# Sequence variation in a nanobody designed against a bacterial cupin

The nanobody covered a surface of a bacterial cupin domain-containing protein centred on a β-strand, which offered exposed backbone groups, hydrophobic side chains and a glutamate. An N-terminal loop and a short helix flanked this strand. All structures and effects on binding described here were predicted by computation, and none was measured experimentally.

Target sequence: MAEKIRESSAAHIGVVAARTEVDKITSGLRSAPLFEHGTLLVKFYAPRGHDAQTPHTRDEVYVIAQGRGTFFDGSERRPFVAGDMLFVAAGITHRFEQFSDDFGTWVMFYGPEGGEH

Starting nanobody sequence: QVQLQESGGGLVQPGGSLRLSCAASGFLIRYMWMSWVRQAPGEGREWVSGIYHFRGTKDYADSVKGRFTIARDNVKNTLYLLMDSLKSDDTAVYYCAKRRHGDGTPDSVDADSWGQGTQVTVSS

Predicted structure:
Amino acid sequence: MAEKIRESSAAHIGVVAARTEVDKITSGLRSAPLFEHGTLLVKFYAPRGHDAQTPHTRDEVYVIAQGRGTFFDGSERRPFVAGDMLFVAAGITHRFEQFSDDFGTWVMFYGPEGGEH
Amino acid sequence: QVQLQESGGGLVQPGGSLRLSCAASGFLIRYMWMSWVRQAPGEGREWVSGIYHFRGTKDYADSVKGRFTIARDNVKNTLYLLMDSLKSDDTAVYYCAKRRHGDGTPDSVDADSWGQGTQVTVSS
């Protein structure tokens, strides 16, 4: 039987801490997993130069923390700035383009594999 | 890519104690589902212990309950396995693992990231 010891009922992760972990990544996507609970997975994503990500199998929400650029959502391109929220359904090709050197974003995956219908 | 590095293994007599450490980089362990998994020579991987979700719920394999304790230091971003009352059956390479998100089984040996392992040898 697992021993249940409660540390806290809340979580708080600052952008500086998130970025610190991203900056330690030496290969692959600059995407740092930070928090999970149930189906929710939170990462911080700070690509440099080119966004090399591939489509994900669950719905995702971005909340832009820093920077600006252009977001391709599979059909249209729209500019983004810090504070914007972006939603991408599971499986949809998307990428950040022409983004500033300070670009970084929260990424939240949630829900079932294949996304909500 | 995220990184995990184990340390603290070694040679110890039966009844002895060891503390394994796993330094994490590229992610925060505080709110992630982490495990220790071991592999004895010629055998498959065996889940040993896990610490789940941000509330820090801990679970152990029956074979180690009461002898092993999983813990974490959120400031150092380090996972620990405190091993007491060691037996020859505990001889194995011990791996720190970041469990694959969405896997609902608490004792899964499936992970999306592994360390290189640290050898624990219990012999008289």
């Amino acid at each position: 039987m697992a021993e249940k010891i409660r540390e806290s009922s809340a979580a708080h992760i600052g952008v500086v801490a998130a970025r610190t972990e991203v900056d330690k990544i030496t290969s692959g996507l600059r995407s740092a997993p930070l928090f999970e609970h149930g189906t929710l997975l939170v990462k911080f994503y700070a690509p440099r130069g080119h966004d090399a990500q591939t489509p994900h199998t669950r719905d995702e929400v971005y909340v832009i923390a820093q920077g600006r650029g252009t977001f391709f959502d599979g059909s249209e391109r729209r500019p983004f700035v810090a504070g914007d929220m972006l939603f991408v359904a599971a499986g949809i090709t998307h990428r950040f383009e022409q983004f500033s050197d300070d670009f970084g974003t929260w990424v939240m995956f949630y829900g079932p594999e294949g996304g909500e219908h | 890519q995220v990184q995990l590095q184990e340390s603290g293994g070694g040679l110890v007599q039966p009844g002895g104690s060891l503390r394994l450490s796993c330094a994490a980089s590229g992610f925060l362990i505080r709110y992630m589902w982490m495990s220790w998994v071991r592999q004895a020579p010629g055998e498959g991987r065996e889940w040993v212990s896990g610490i789940y979700h941000f509330r820090g719920t801990k679970d152990y394999a029956d074979s180690v309950k009461g002898r092993f304790t999983i813990a974490r230091d959120n400031v150092k971003n380090t996972l620990y396995l405190l091993m007491d009352s060691l037996k020859s059956d505990d001889t194995a390479v011990y791996y720190c693992a970041k469990r694959r998100h969405g896997d609902g089984t608490p004792d899964s040996v499936d992970a999306d990231s592994w360390g290189q392992g640290t050898q624990v040898t219990v012999s008289s």

Residues are numbered sequentially along each chain, without an antibody numbering scheme. In the starting model, CDR1 ran alongside target Pro33 to Glu36, CDR2 lay against the N-terminal loop, and His101 of CDR3 reached target Glu36 and Arg58. Each mutant was compared with the parent sequence, meaning the best design at that point.

## 1. L28I, F54P and H101Y

Together, L28I, F54P and H101Y were expected to reduce affinity greatly, and were discarded. In the parent sequence, Leu28 rested against target Glu21 and Leu34, Phe54 covered target Ser8, Ser9 and Phe35, and His101 hydrogen-bonded to target Glu36, Thr39 and Arg58. The mutant could not be placed reliably, so its contacts were unknown.

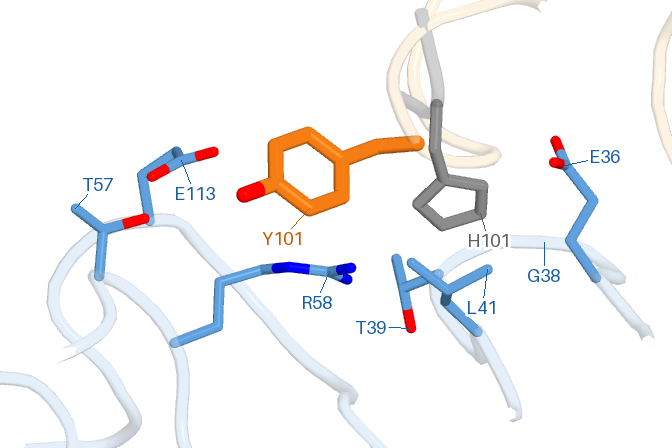
H101Y near target Glu36, Thr39, Leu41 and Arg58, with the old side chain in gray, the new one in orange and target residues in blue. These views use one predicted model apiece and draw its polar contacts as dashes; only those that persist from model to model count as bonds in the text.

## 2. H53G, F54P and H101Y

The mutant carrying H53G, F54P and H101Y was expected to be a much weaker binder. His53 had only grazed target Glu36 and His37. Again no dependable complex emerged, which suggested that the shared Pro54 or Tyr101 was poorly tolerated: proline restricts a loop's backbone, and tyrosine cannot reproduce histidine's hydrogen-bonding geometry.

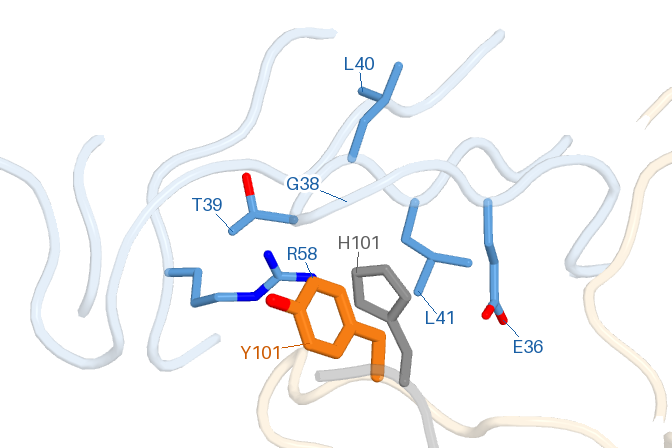
H101Y with target Glu36, Thr39, Leu40, Leu41 and Arg58.

## 3. I29V, H53Q and F54V

Combining I29V, H53Q and F54V was expected to enhance affinity, and this mutant became the parent sequence. Gln53 hydrogen-bonded to target Glu36 and the Gly38 backbone. Val54 gave up target Ser8 and Ser9 but lay against Phe35 and His37, forming a main-chain hydrogen bond with Glu36. Position 29 had no persistent contact before or after, while binder Leu28 gained target Ile13. Closer engagement of the strand by CDR2 may have outweighed contacts lost by binder Val2 and Phe27.

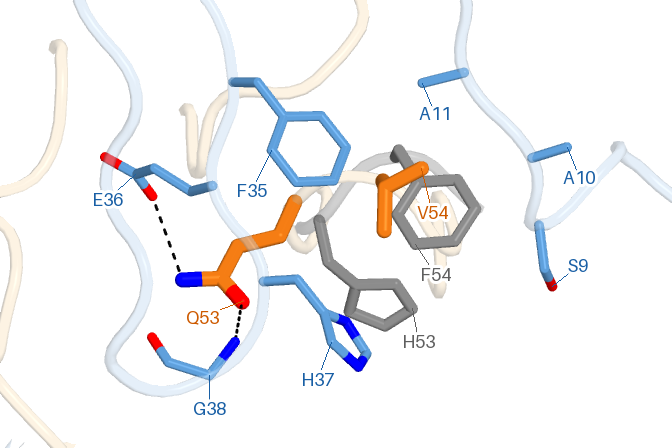
F54V and H53Q beside target Ser9 to Ala11 and Phe35 to Gly38.

## 4. G26Y, Y31L and K98P

A large reduction in affinity was expected from G26Y, Y31L and K98P, which were not kept. Previously, the Gly26 backbone had bonded to target Glu21, Tyr31 had nestled among target Ala11, Ile13 and Phe35, and Lys98 had touched target Pro33. The mutant's orientation was uncertain, and no single replacement could be blamed.

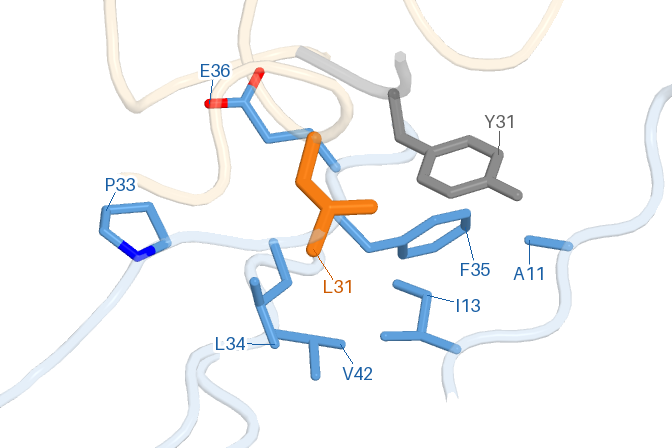
Y31L, superimposed on the earlier design's pose, with target Ala11, Ile13 and Phe35.

## 5. L28I, Y31W and Y52Q

L28I, Y31W and Y52Q were expected to leave affinity about the same, so the parent sequence stood. Trp31 preserved the tyrosine's contacts and extended to target Ser9 and Ala10. Ile28 held target Ile13 and Leu34 but lost Glu21, and Gln52 lost a marginal contact with target Gly38. Binder Arg30 also engaged target Glu7 and Ser8, so gains and losses may have cancelled.

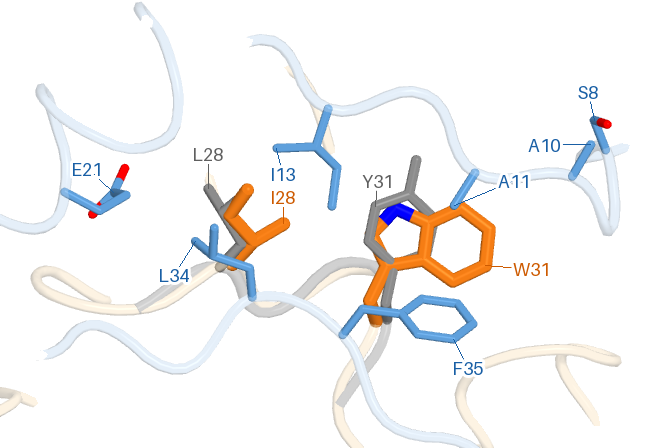
Y31W and L28I with target Ala10, Ala11, Ile13, Glu21, Leu34 and Phe35.

## 6. W33N and G104K

With W33N and G104K, the nanobody was expected to be a stronger binder, and both replacements were carried forward. Asn33 kept the tryptophan's backbone hydrogen bond to target Glu36 and also fitted against that residue, while binder Arg30 gained contacts with target Glu7 and Ser8. Position 104 made no lasting contact in either form. A compact amide plausibly suited the glutamate better than an indole, although its contribution was not isolated.

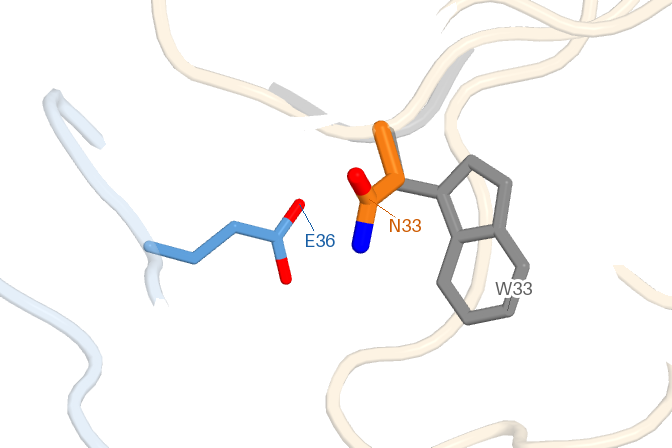
W33N beside target Glu36.

## 7. Q53G

The single replacement Q53G was expected to enhance affinity and entered the parent sequence. Gln53 had by then been hydrogen-bonded to target His37, whereas glycine merely brushed Glu36, so the local contacts did not explain the gain. Binder Arg30 acquired a salt bridge with target Glu7, perhaps because glycine allowed the neighbouring loops to settle differently.

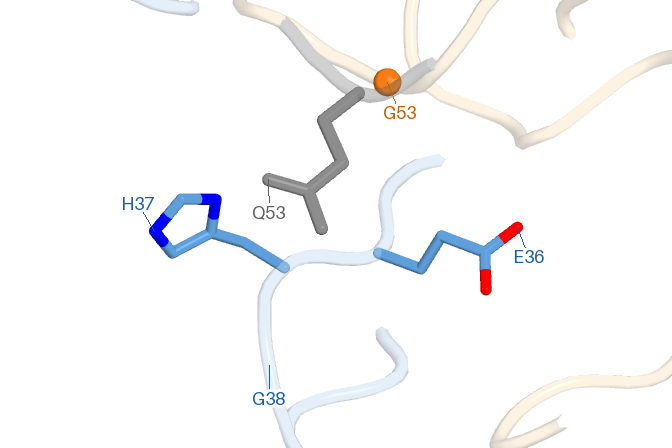
Q53G with target Glu36, His37 and Gly38.

## 8. L28V, Y31F and H101N

Introducing L28V, Y31F and H101N gave what was expected to be a far weaker binder. Val28 retained its main-chain bond to target Pro33 but no longer reached Ile13 or Glu21. Phe31 reproduced the tyrosine's contacts. Asn101 still bonded to target Glu36 and Arg58, but exchanged Thr39 for the Leu40 backbone. The smaller side chains at 28 and 101 may have filled their sites less well.

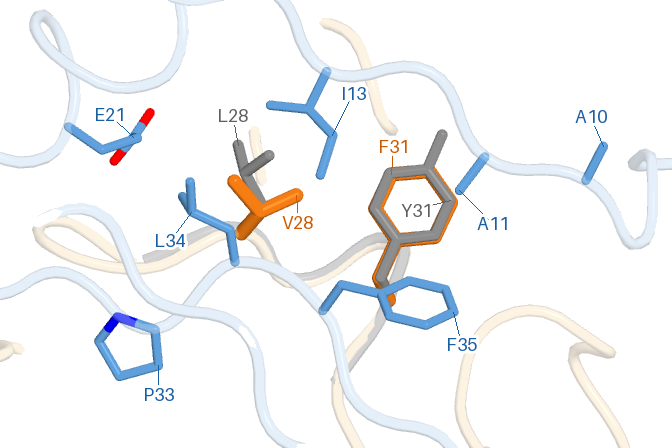
Y31F and L28V with target Ala11, Ile13, Glu21 and Pro33 to Phe35.

## 9. K98L

No appreciable change in affinity was expected from K98L, and it was not adopted. Leucine lost the lysine's contact with target Pro33, while binder Met32 picked up target Leu41. The lysine contact therefore seemed either minor or readily compensated.

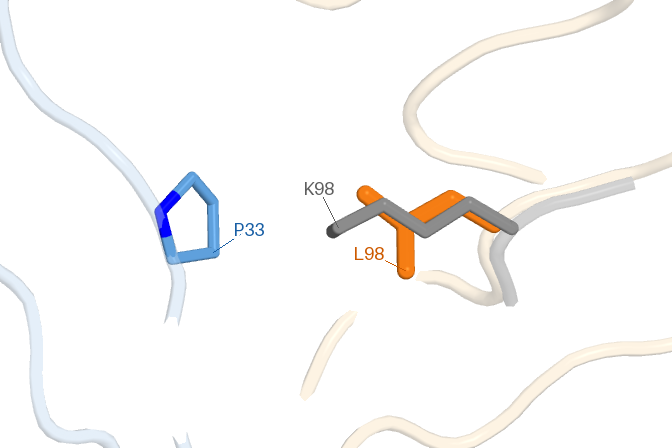
K98L near target Pro33.

## 10. G26E and V54M

The pair G26E and V54M was expected to reduce affinity sharply. Glu26 kept the backbone bond to target Glu21 and newly touched Lys24 and Ile25. Met54 added target His37 to the valine's contacts with Ser9, Ala10 and Phe35. However, binder Gln1, Val2 and Ser25 lost their hold on target Ser27, Pro33 and Lys24, respectively, suggesting that a side chain at 26 displaced the adjacent framework.

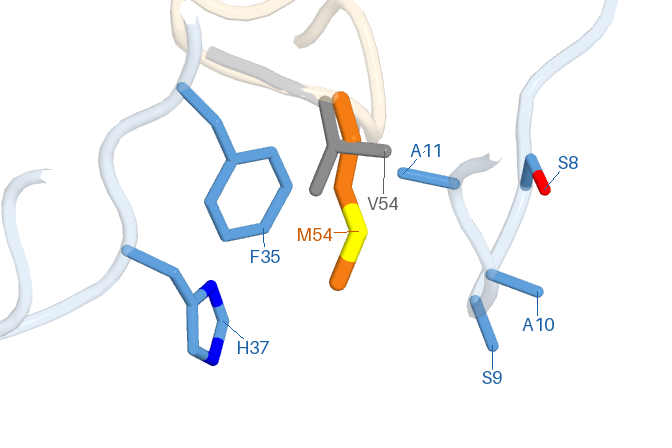
V54M with target Ser9, Ala10, Phe35 and His37.

## 11. F27R, R30N and M32Y

F27R, R30N and M32Y were expected to make the nanobody a much weaker binder. These replacements removed the ring lying on target Pro33, the charge paired with target Glu7, and the flexible methionine spanning target Pro33 to Glu36. No trustworthy binding geometry was obtained, and any of these losses could have contributed.

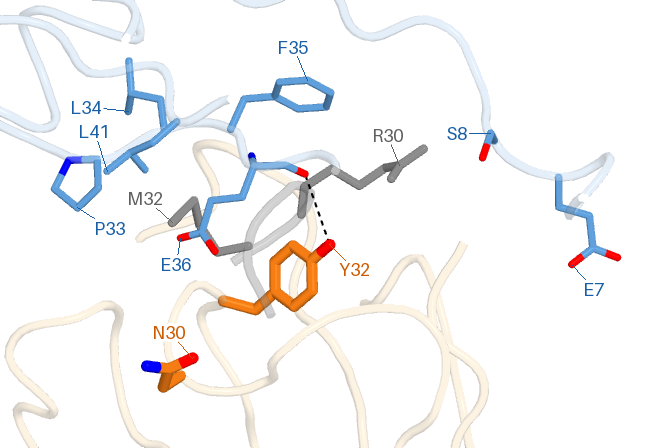
M32Y and R30N with target Glu7, Ser8 and Pro33 to Glu36.

## 12. N33T

On its own, N33T was expected to reduce affinity. Like asparagine in the parent sequence, threonine bonded to target Glu36 through both backbone and side chain, but it no longer packed against that residue. Binder His101 also lost its bond to target Arg58. Side-chain shape thus appeared to matter in addition to polarity.

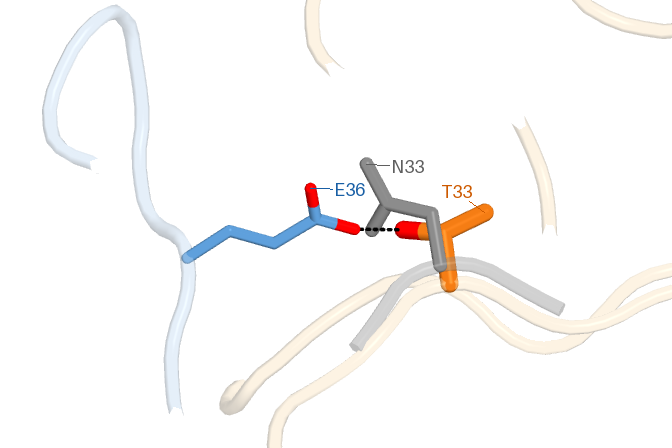
N33T beside target Glu36.

## 13. G56Y

The G56Y mutant was expected to be a weaker binder. Tyrosine lay against target Glu7, which glycine had scarcely reached, but binder Arg30 lost its packing there and its bond to the target Ser8 backbone. The ring may have competed with a more useful partner for this loop.

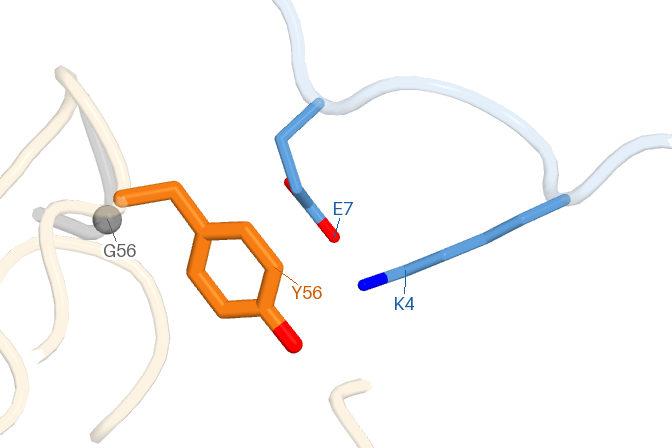
G56Y with target Lys4 and Glu7.

## 14. G26N, F27N and R55Q

Affinity was expected to fall steeply with G26N, F27N and R55Q. The backbone bond to target Glu21 shifted from binder position 26 to 27, and the phenylalanine's contact with target Pro33 disappeared. Position 55 remained peripheral. Binder Gln1, Val2 and Ser25 again disengaged, which a new salt bridge from Lys98 to target Glu36 apparently could not offset.

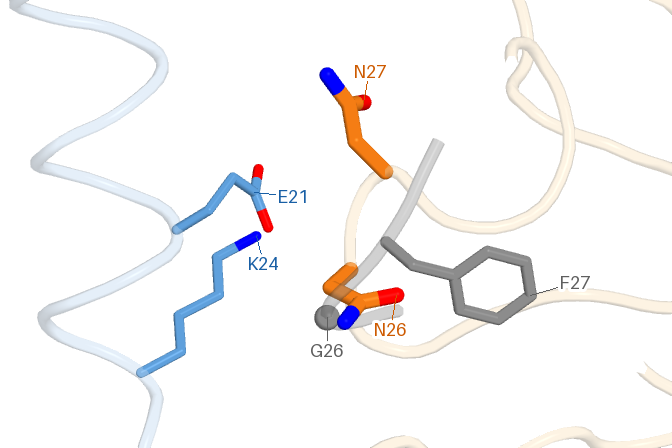
G26N and F27N near target Glu21 and Lys24, with the old binder superimposed on the new pose.

## 15. L28I, M32L and N33S

A much weaker binder was expected from L28I, M32L and N33S. Leu32 matched the methionine's contacts, but Ile28 lost target Ile13 and Glu21. Ser33 resembled the earlier threonine: it kept its hydrogen bonds to target Glu36 without the packing, and binder His101 again released target Arg58. Several modest losses of fit may have accumulated.

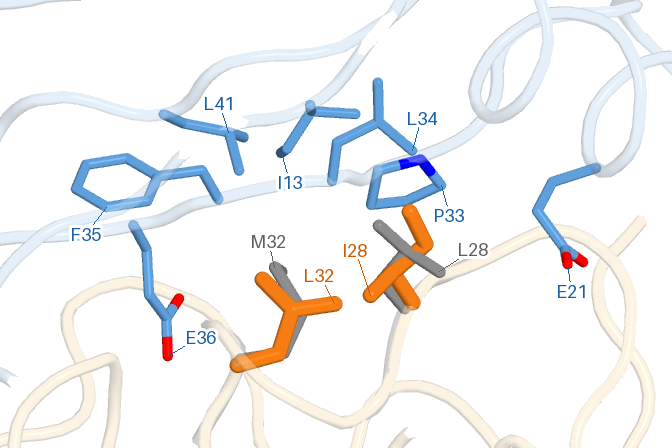
M32L and L28I with target Ile13, Glu21, Pro33 to Glu36 and Leu41.

## 16. G26R

G26R was expected to reduce affinity, leaving the parent sequence unchanged. Arginine preserved the bond to target Glu21, touched Lys24 and Ile25, and bonded to the Lys24 backbone. Yet binder Gln1 and Ser25 lost their contacts, and His101 lost target Arg58. Since acidic, neutral and basic replacements all accompanied similar framework losses, bulk at 26 was a likelier cause than charge.

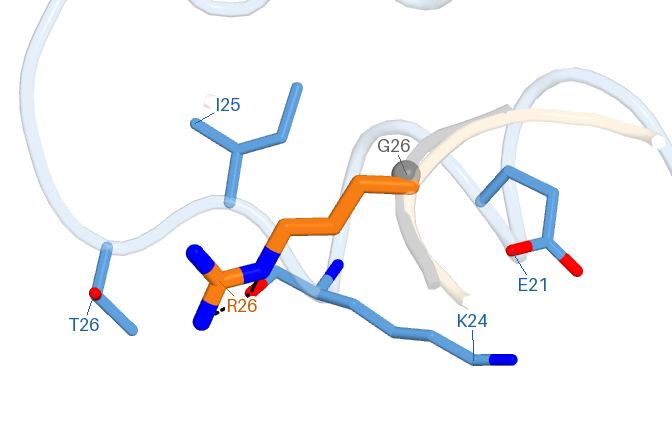
G26R with target Glu21, Lys24, Ile25 and Thr26.

## The resulting design and the preferences of the target

Mutant 7 was the best design overall and was expected to be a far stronger binder than the starting nanobody. It differed from the start by I29V, W33N, H53G, F54V and G104K, and its interface was modelled with confidence.

Final nanobody sequence: QVQLQESGGGLVQPGGSLRLSCAASGFLVRYMNMSWVRQAPGEGREWVSGIYGVRGTKDYADSVKGRFTIARDNVKNTLYLLMDSLKSDDTAVYYCAKRRHGDKTPDSVDADSWGQGTQVTVSS

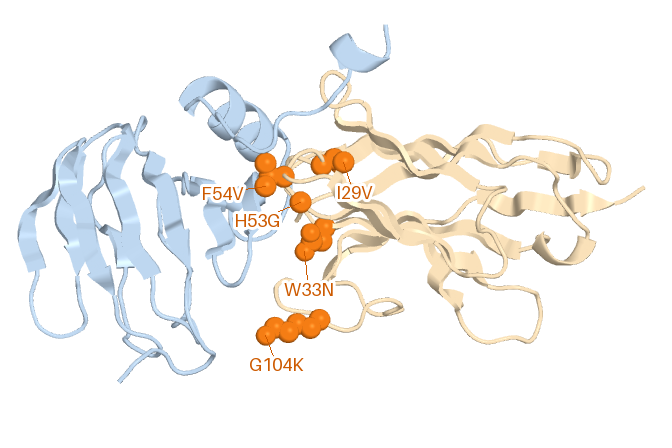
The final complex, with the target in pale blue, the binder in pale orange and side chains that differ from the start as orange spheres.

The predictions favoured a CDR1 that paired with the target strand through the backbones of Leu28 and Tyr31, while Phe27 and Met32 covered its hydrophobic surface. Position 28 appeared to need an aliphatic side chain reaching target Ile13, and position 31 probably an aromatic ring against Ala11, Ile13 and Phe35, although both inferences rested on combined replacements. Around this core, the preferred polar partners were Asn33 for target Glu36, His101 for target Glu36 and Arg58, and Arg30 with framework Arg72 for target Glu7.

Elsewhere the models favoured small residues on the binder: glycine at 26, 53 and 56 and, less certainly, valine at 54. They argued against shorter hydroxyl side chains at 33, and against added bulk at 26 or 56, where new contacts came at the expense of those made by neighbouring residues.